Student: The target is a YjeJ family protein from Klebsiella grimontii: MQNTLKGFNTAVIKHEDHFLALLLKVKSQNDICQTYYLQAPHLADLCLILQSRINLVAQRISEEGDTYKEKLNNINEIIIAETPEIEISEIEEPDSGQRITSLTFAPGNASAKIVVVLQNKKTIIFNIDDTQVDALSVAIQQALINSNENDLMQNIYFDMKYLMLYTVDLSKEKKYFISTTYSRRLENHFI

The starting design is a 94-residue minibinder: SQEEIERLIKEVLRRAKEESVEEVKKFILENIPPNNYGLAHDILMVAYLKVRRAYFKAKEEGSPEAEEYKKEAKKLAKVLEFIAKLIRARAKKR

Backbone model:
Amino acid sequence: MQNTLKGFNTAVIKHEDHFLALLLKVKSQNDICQTYYLQAPHLADLCLILQSRINLVAQRISEEGDTYKEKLNNINEIIIAETPEIEISEIEEPDSGQRITSLTFAPGNASAKIVVVLQNKKTIIFNIDDTQVDALSVAIQQALINSNENDLMQNIYFDMKYLMLYTVDLSKEKKYFISTTYSRRLENHFI
Amino acid sequence: SQEEIERLIKEVLRRAKEESVEEVKKFILENIPPNNYGLAHDILMVAYLKVRRAYFKAKEEGSPEAEEYKKEAKKLAKVLEFIAKLIRARAKKR
């Protein structure tokens, strides 16, 4: 199964003030929404992959100039408009079958394919277009900051100092997604 | 050729295991065309994520190999950071 993203949303799920998972809800081009859960090791891999692609986005801006910047601006507007709502049940009663247990990076020319295996054994292939990588990276970072997970964020990026936190300035302004929610009351059996 | 460039990037990986970070940086500057820094970064990132996963597994198991994986991962991270800086520097020059 291959998914090209139309929109996404994030939240941090905690148990007793400790990071449990990042909730990632994606909307595909056919408007189907799916919710996935990333624990720290796989969240770290995703963050590093996104930062890697952000470097290539910066290079493409330098090569194509305003044409590519306008494309990025248009995509950002779509991502914001297509942000799926996170249901409270997805935070309070997370489906452990949707927990990511394996994440593999398959780089492409203008996109990153990420092959994911879920706890329920299904395999999902995400196709994250390079036009979306900055927005997704910012959304994850905001979710971690807003939930007071700065130490986790540092641990994710510290070994790779400064691949990270590069933000593409599409109009000389930063664009951010607002992280929505998290819950402190989770069932013990979730992971 | 594309095939020759991929061979040179695989050589970067091989050298990263045995040579200093500075020697590997020099090899990259002398041999990898700037148009292909992105491809080099992609290939090395795939390798880095594999080594990083091996490190955490060995560490969890208490394996003595964890320290070797940690050293390899840190070296690859420095090489990746160097390539990322080259990519960003070219983006600024336009």

What does the site look like?

Tutor: A target helix carrying D45, I49, S52, R53 and N55 lies beside a strand carrying F105 and P107. The binder's third helix covers both, while its fourth reaches target N55, A58 and Y166. All structures and outcomes here are model predictions, so experiments might show something different.

Student: Does the replacement M45Y make this a better binder?

Tutor: No, it is predicted to be far worse. Binder M45, in the third helix, rests against target S52 and F105. With tyrosine, no reliable binding arrangement emerges. Perhaps the rigid ring cannot fit where flexible methionine does.

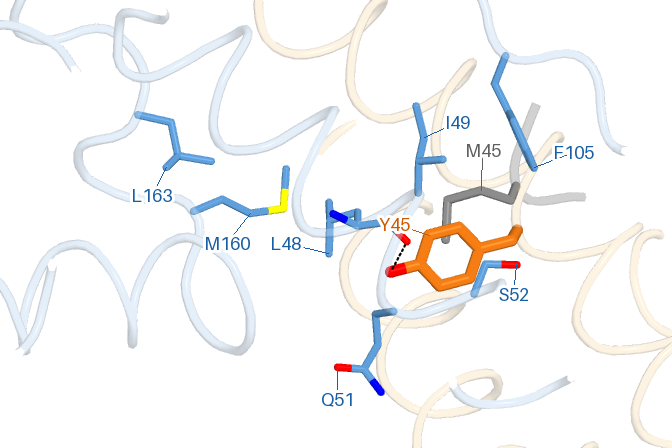
M45Y near target S52 and F105, with the old side chain gray, the new one orange and target residues blue. Only one of the repeated predictions is pictured each time, with dashes for its possible hydrogen bonds; a bond that most other predictions lack is treated as absent in the text.

Student: Is the I87V mutant affinity-enhancing, affinity-reducing or neutral?

Tutor: Strongly enhancing, by prediction, and it becomes the working design. In the fourth helix, isoleucine touches target N55, while valine touches both N55 and Q59. Binder H41 and D42 gain hydrogen bonds to target N55 and S52 respectively, although binder R52 loses its salt bridge to target D45. The smaller side chain may let the helices settle closer.

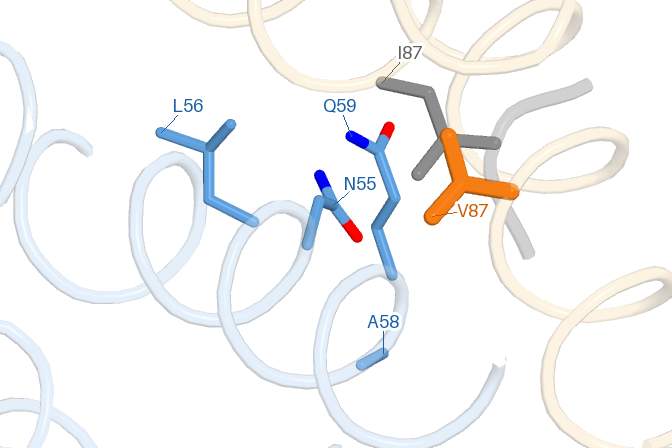
I87V beside target N55 and Q59.

Student: In which direction does R88Y shift affinity?

Tutor: Downward; predicted affinity drops sharply. Binder R88, in the fourth helix, hydrogen-bonds to target N55 and the backbone of Y162, and lies against target Y166. Tyrosine keeps only the Y166 contact, suggesting that the hydrogen bonds matter.

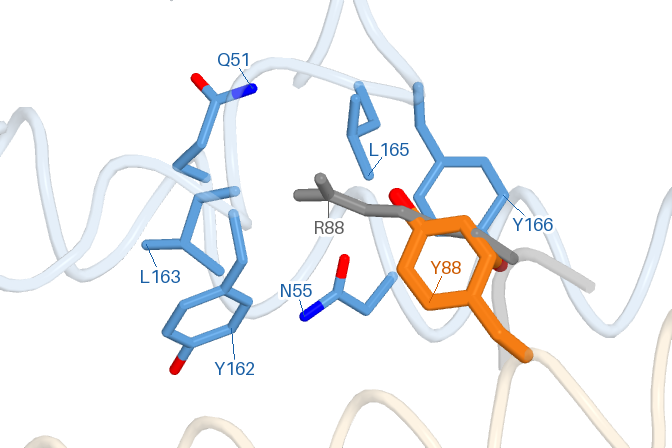
R88Y among target N55, Y162 and Y166.

Student: Where does R88K land relative to the working design?

Tutor: Far below it in the predictions. Lysine also touches target Y166 without making either hydrogen bond, and contacts elsewhere go, including binder M45 with target L48. Positive charge alone seems insufficient; arginine's reach and branched hydrogen-bonding tip probably count.

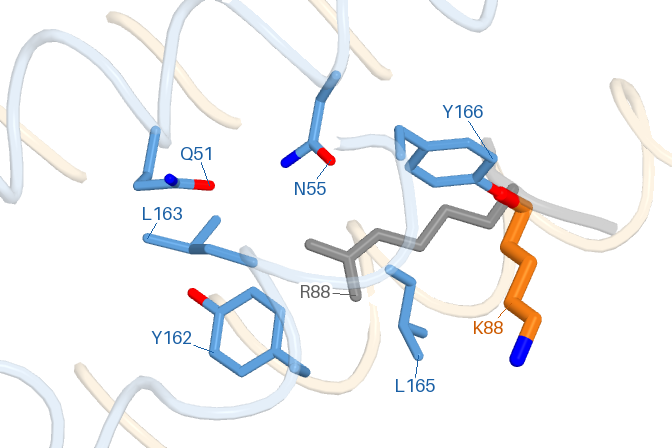
R88K among target N55, Y162 and Y166.

Student: Does D42S/F56M/L86K make a better binder?

Tutor: Yes, it is predicted to, and all three replacements enter the working design. In the third helix, S42 trades aspartate's salt bridge with target R53 for a hydrogen bond, and bonds to target S52 through its backbone as well as its side chain. Binder positions 56 and 86 make no lasting target contact before or after this step, while binder Q2 gains a hydrogen bond to the backbone of target P107. Since the replacements come together, none can take the credit alone.

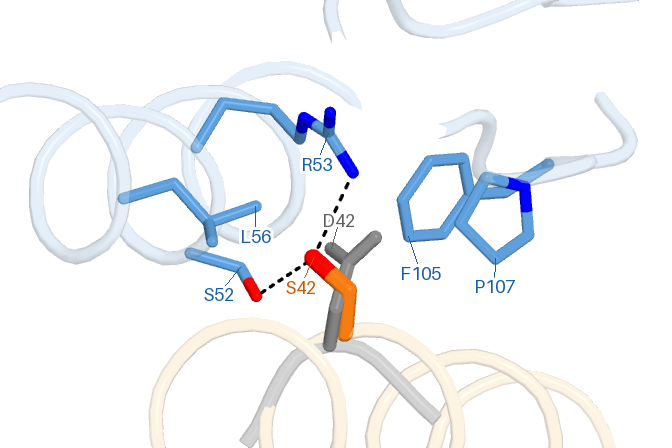
D42S near target S52, R53 and P107.

Student: How would you classify Y55F: enhancing, reducing or neutral?

Tutor: About neutral, as modelled. Neither ring at this third-helix position holds on to the target, so the hydroxyl probably contributes little. The working design keeps Y55.

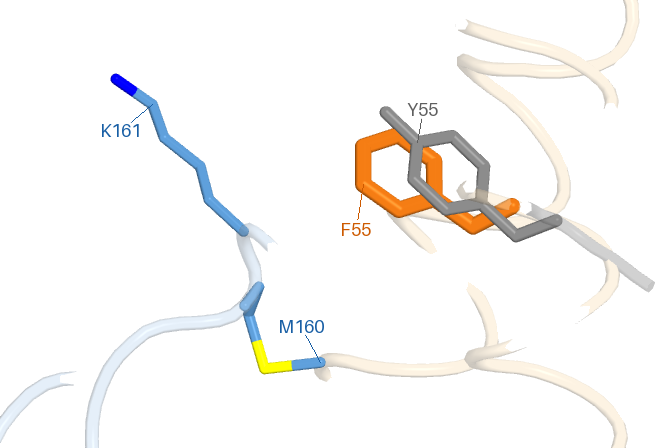
Y55F with target M160 and K161.

Student: Which way does L49R move affinity?

Tutor: Downward, with a large drop expected. Binder L49, in the third helix, nestles against target D45, L48, I49 and F105. Arginine forms a salt bridge with that aspartate but leaves the phenylalanine. The binder also shifts, and its H41 loses hold of target S52. A new charge pair apparently cannot make up for disturbing this largely hydrophobic patch.

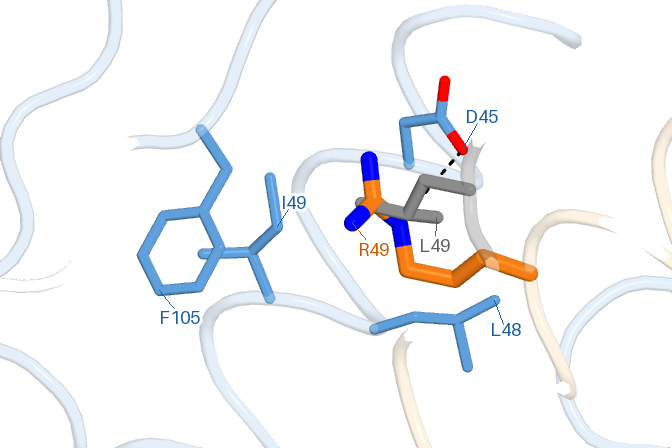
L49R among target D45, L48, I49 and F105.

Student: Where does the S42V mutant stand against the working design?

Tutor: Below it, by prediction. Valine keeps the backbone hydrogen bond to target S52 and touches the surrounding residues, but cannot make serine's side-chain bonds to target S52 and R53. Binder M45 and V46 also lose contact with target F105. A small polar group seems to suit this spot better.

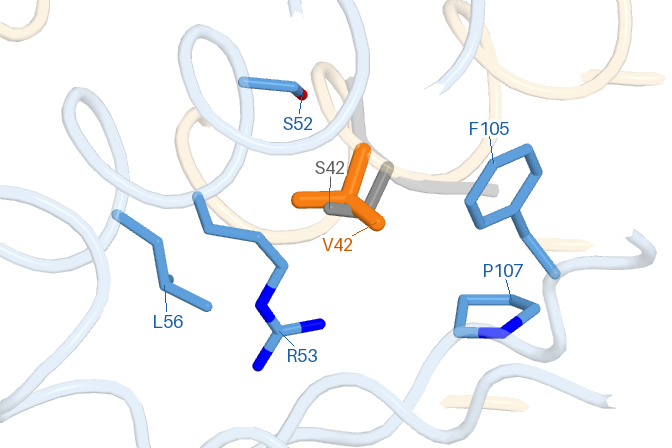
S42V near target S52, R53 and L56.

Student: Does H41D improve the binder?

Tutor: No, the modelled binder is much worse. H41, in the binder's third helix, leans on target S52 and hydrogen-bonds to it. Aspartate does both and adds a bond to target N55, so the contacts do not explain the loss. Partly burying a negative charge might be costly.

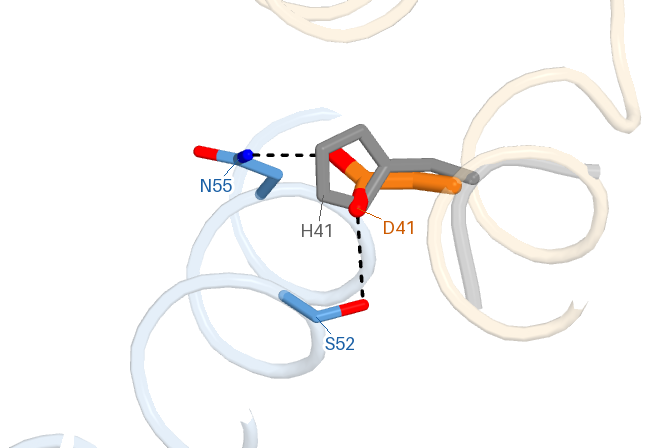
H41D beside target S52 and N55.

Student: Is H41N enhancing, reducing or neutral?

Tutor: Strongly affinity-reducing, in the predictions. Histidine sits against target S52, but the asparagine mutant cannot be placed on the target with confidence. Asparagine is uncharged, so charge alone is unlikely to explain this position's sensitivity.

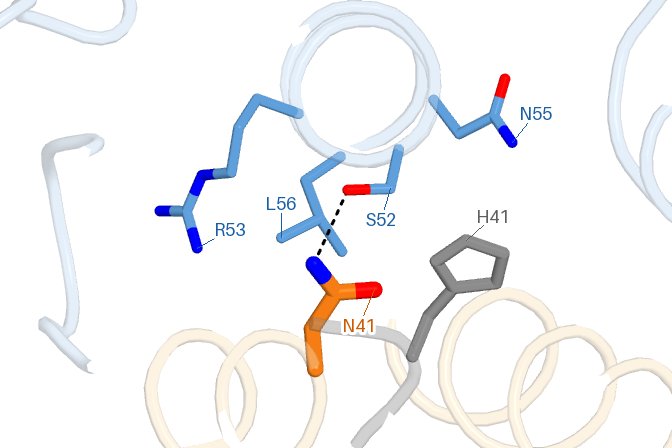
H41N with target S52, R53, N55 and L56.

Student: What direction do you predict for G38Y/I43L/V46P?

Tutor: Downward; computed affinity falls steeply. In the working design's third helix, the G38 backbone hydrogen-bonds to target Q59, I43 just grazes target P107, and V46 covers target F105 and P107. The mutant has no trustworthy bound structure. Proline could disrupt the helix and tyrosine could crowd the space by glycine, but their effects cannot be separated.

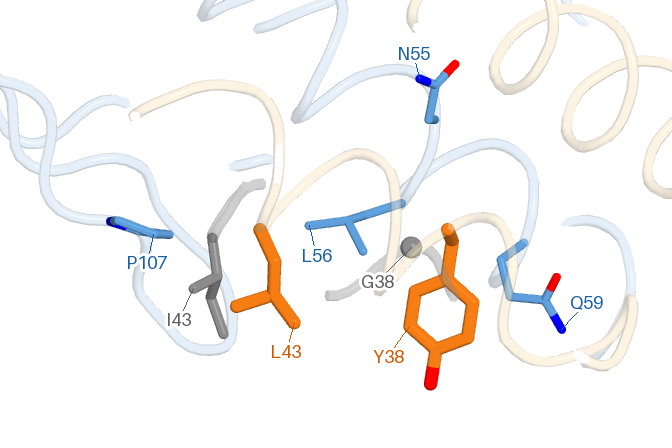
G38Y and I43L with target L56, Q59 and P107.

Student: Where does A73L land?

Tutor: On par with the working design, as predicted. Neither residue at this fourth-helix position steadily touches the target. Binder R52 regains its salt bridge with target D45, without evident benefit, and alanine stays.

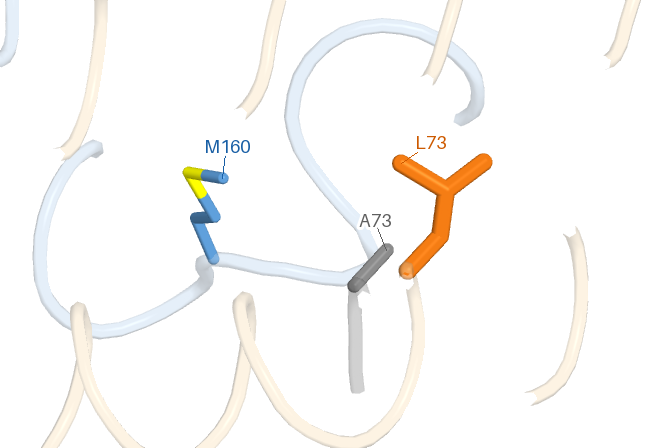
A73L with target M160.

Student: Does H41L make a better binder?

Tutor: No, a far worse one is predicted. Leucine touches target S52 and N55 but lacks histidine's hydrogen bond, and neighboring binder S42 loses a bond to target S52 too. Taken with aspartate and asparagine, this suggests the position needs histidine's combination of ring shape and hydrogen bonding.

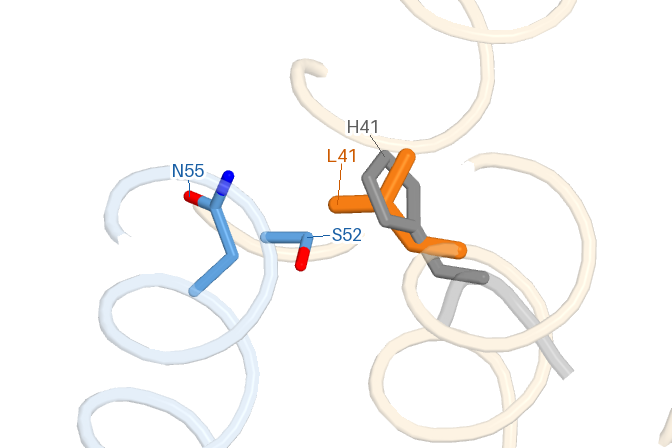
H41L beside target S52 and N55.

Student: How do you classify the K59M mutant?

Tutor: Roughly neutral for predicted affinity. Neither side chain at this third-helix position engages the target consistently. Hydrogen bonds appear from binder R88 to target Y166 and from binder R94 to target S62, but bring no clear gain, so lysine remains.

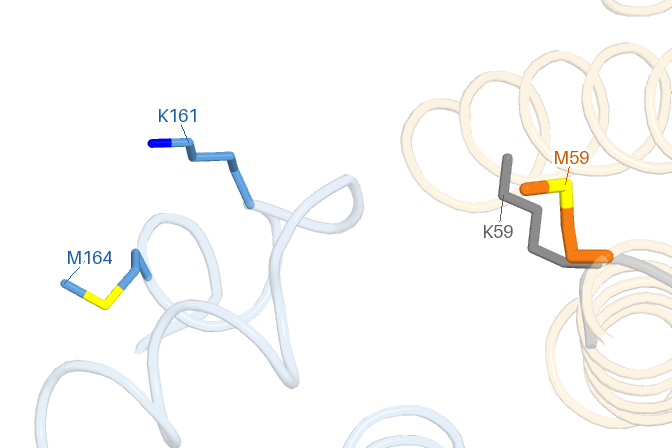
K59M with target K161 and M164.

Student: Which way does V46A shift affinity?

Tutor: Upward; affinity is expected to rise, and the working design takes this replacement. Alanine still meets target F105 and P107, as valine does. Binder S42 loses contact with both, along with its side-chain bond to target S52, so the contacts offer no clear explanation. A smaller side chain may fit the strand more comfortably, and alanine also favors a helix more than valine does.

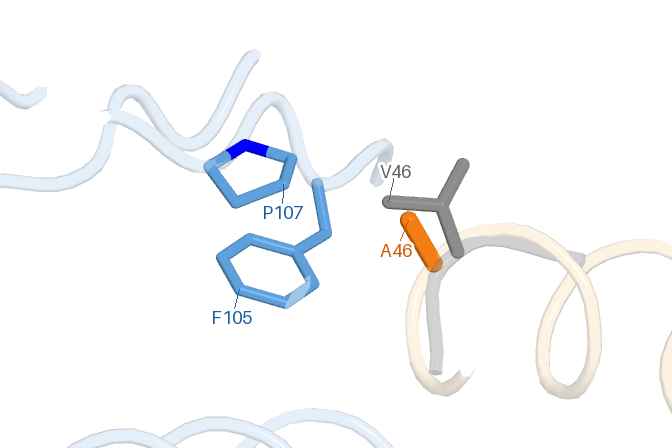
V46A against target F105 and P107.

Student: Which design comes out best overall?

Tutor: The one carrying D42S/V46A/F56M/L86K/I87V. It is predicted to bind far better than the start, with a confidently modelled interface. Its sequence is: SQEEIERLIKEVLRRAKEESVEEVKKFILENIPPNNYGLAHSILMAAYLKVRRAYMKAKEEGSPEAEEYKKEAKKLAKVLEFIAKKVRARAKKR

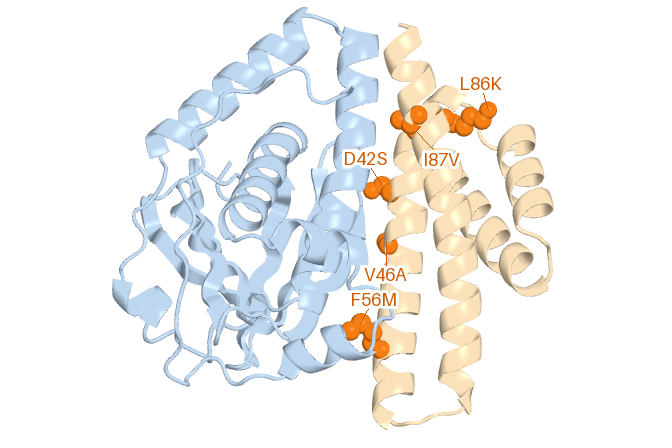
The final complex, with the target pale blue, the binder pale orange and side chains that differ from the start as orange spheres.

Student: What does this target want from a binder?

Tutor: The predictions favor a third helix that pairs polar contacts with modestly sized hydrophobic ones. Histidine at binder 41 and serine at 42 serve target S52 and R53. Methionine at binder 45, alanine at 46 and leucine at 49 cover target L48, I49, F105 and P107. Binder R52 and R53 pair with target D45, and binder M56 ends up against target P41 and L163, though none of these three is tested alone. On the fourth helix, the predictions favor valine at 87 and arginine at 88.

They disfavor aspartate, asparagine or leucine at binder 41, valine at 42, tyrosine at 45, arginine at 49, and lysine or tyrosine at 88, as well as G38Y/I43L/V46P together. Single replacements at positions without steady target contact change little. Overall, the predictions reward a comfortable fit more than added bulk or an extra salt bridge.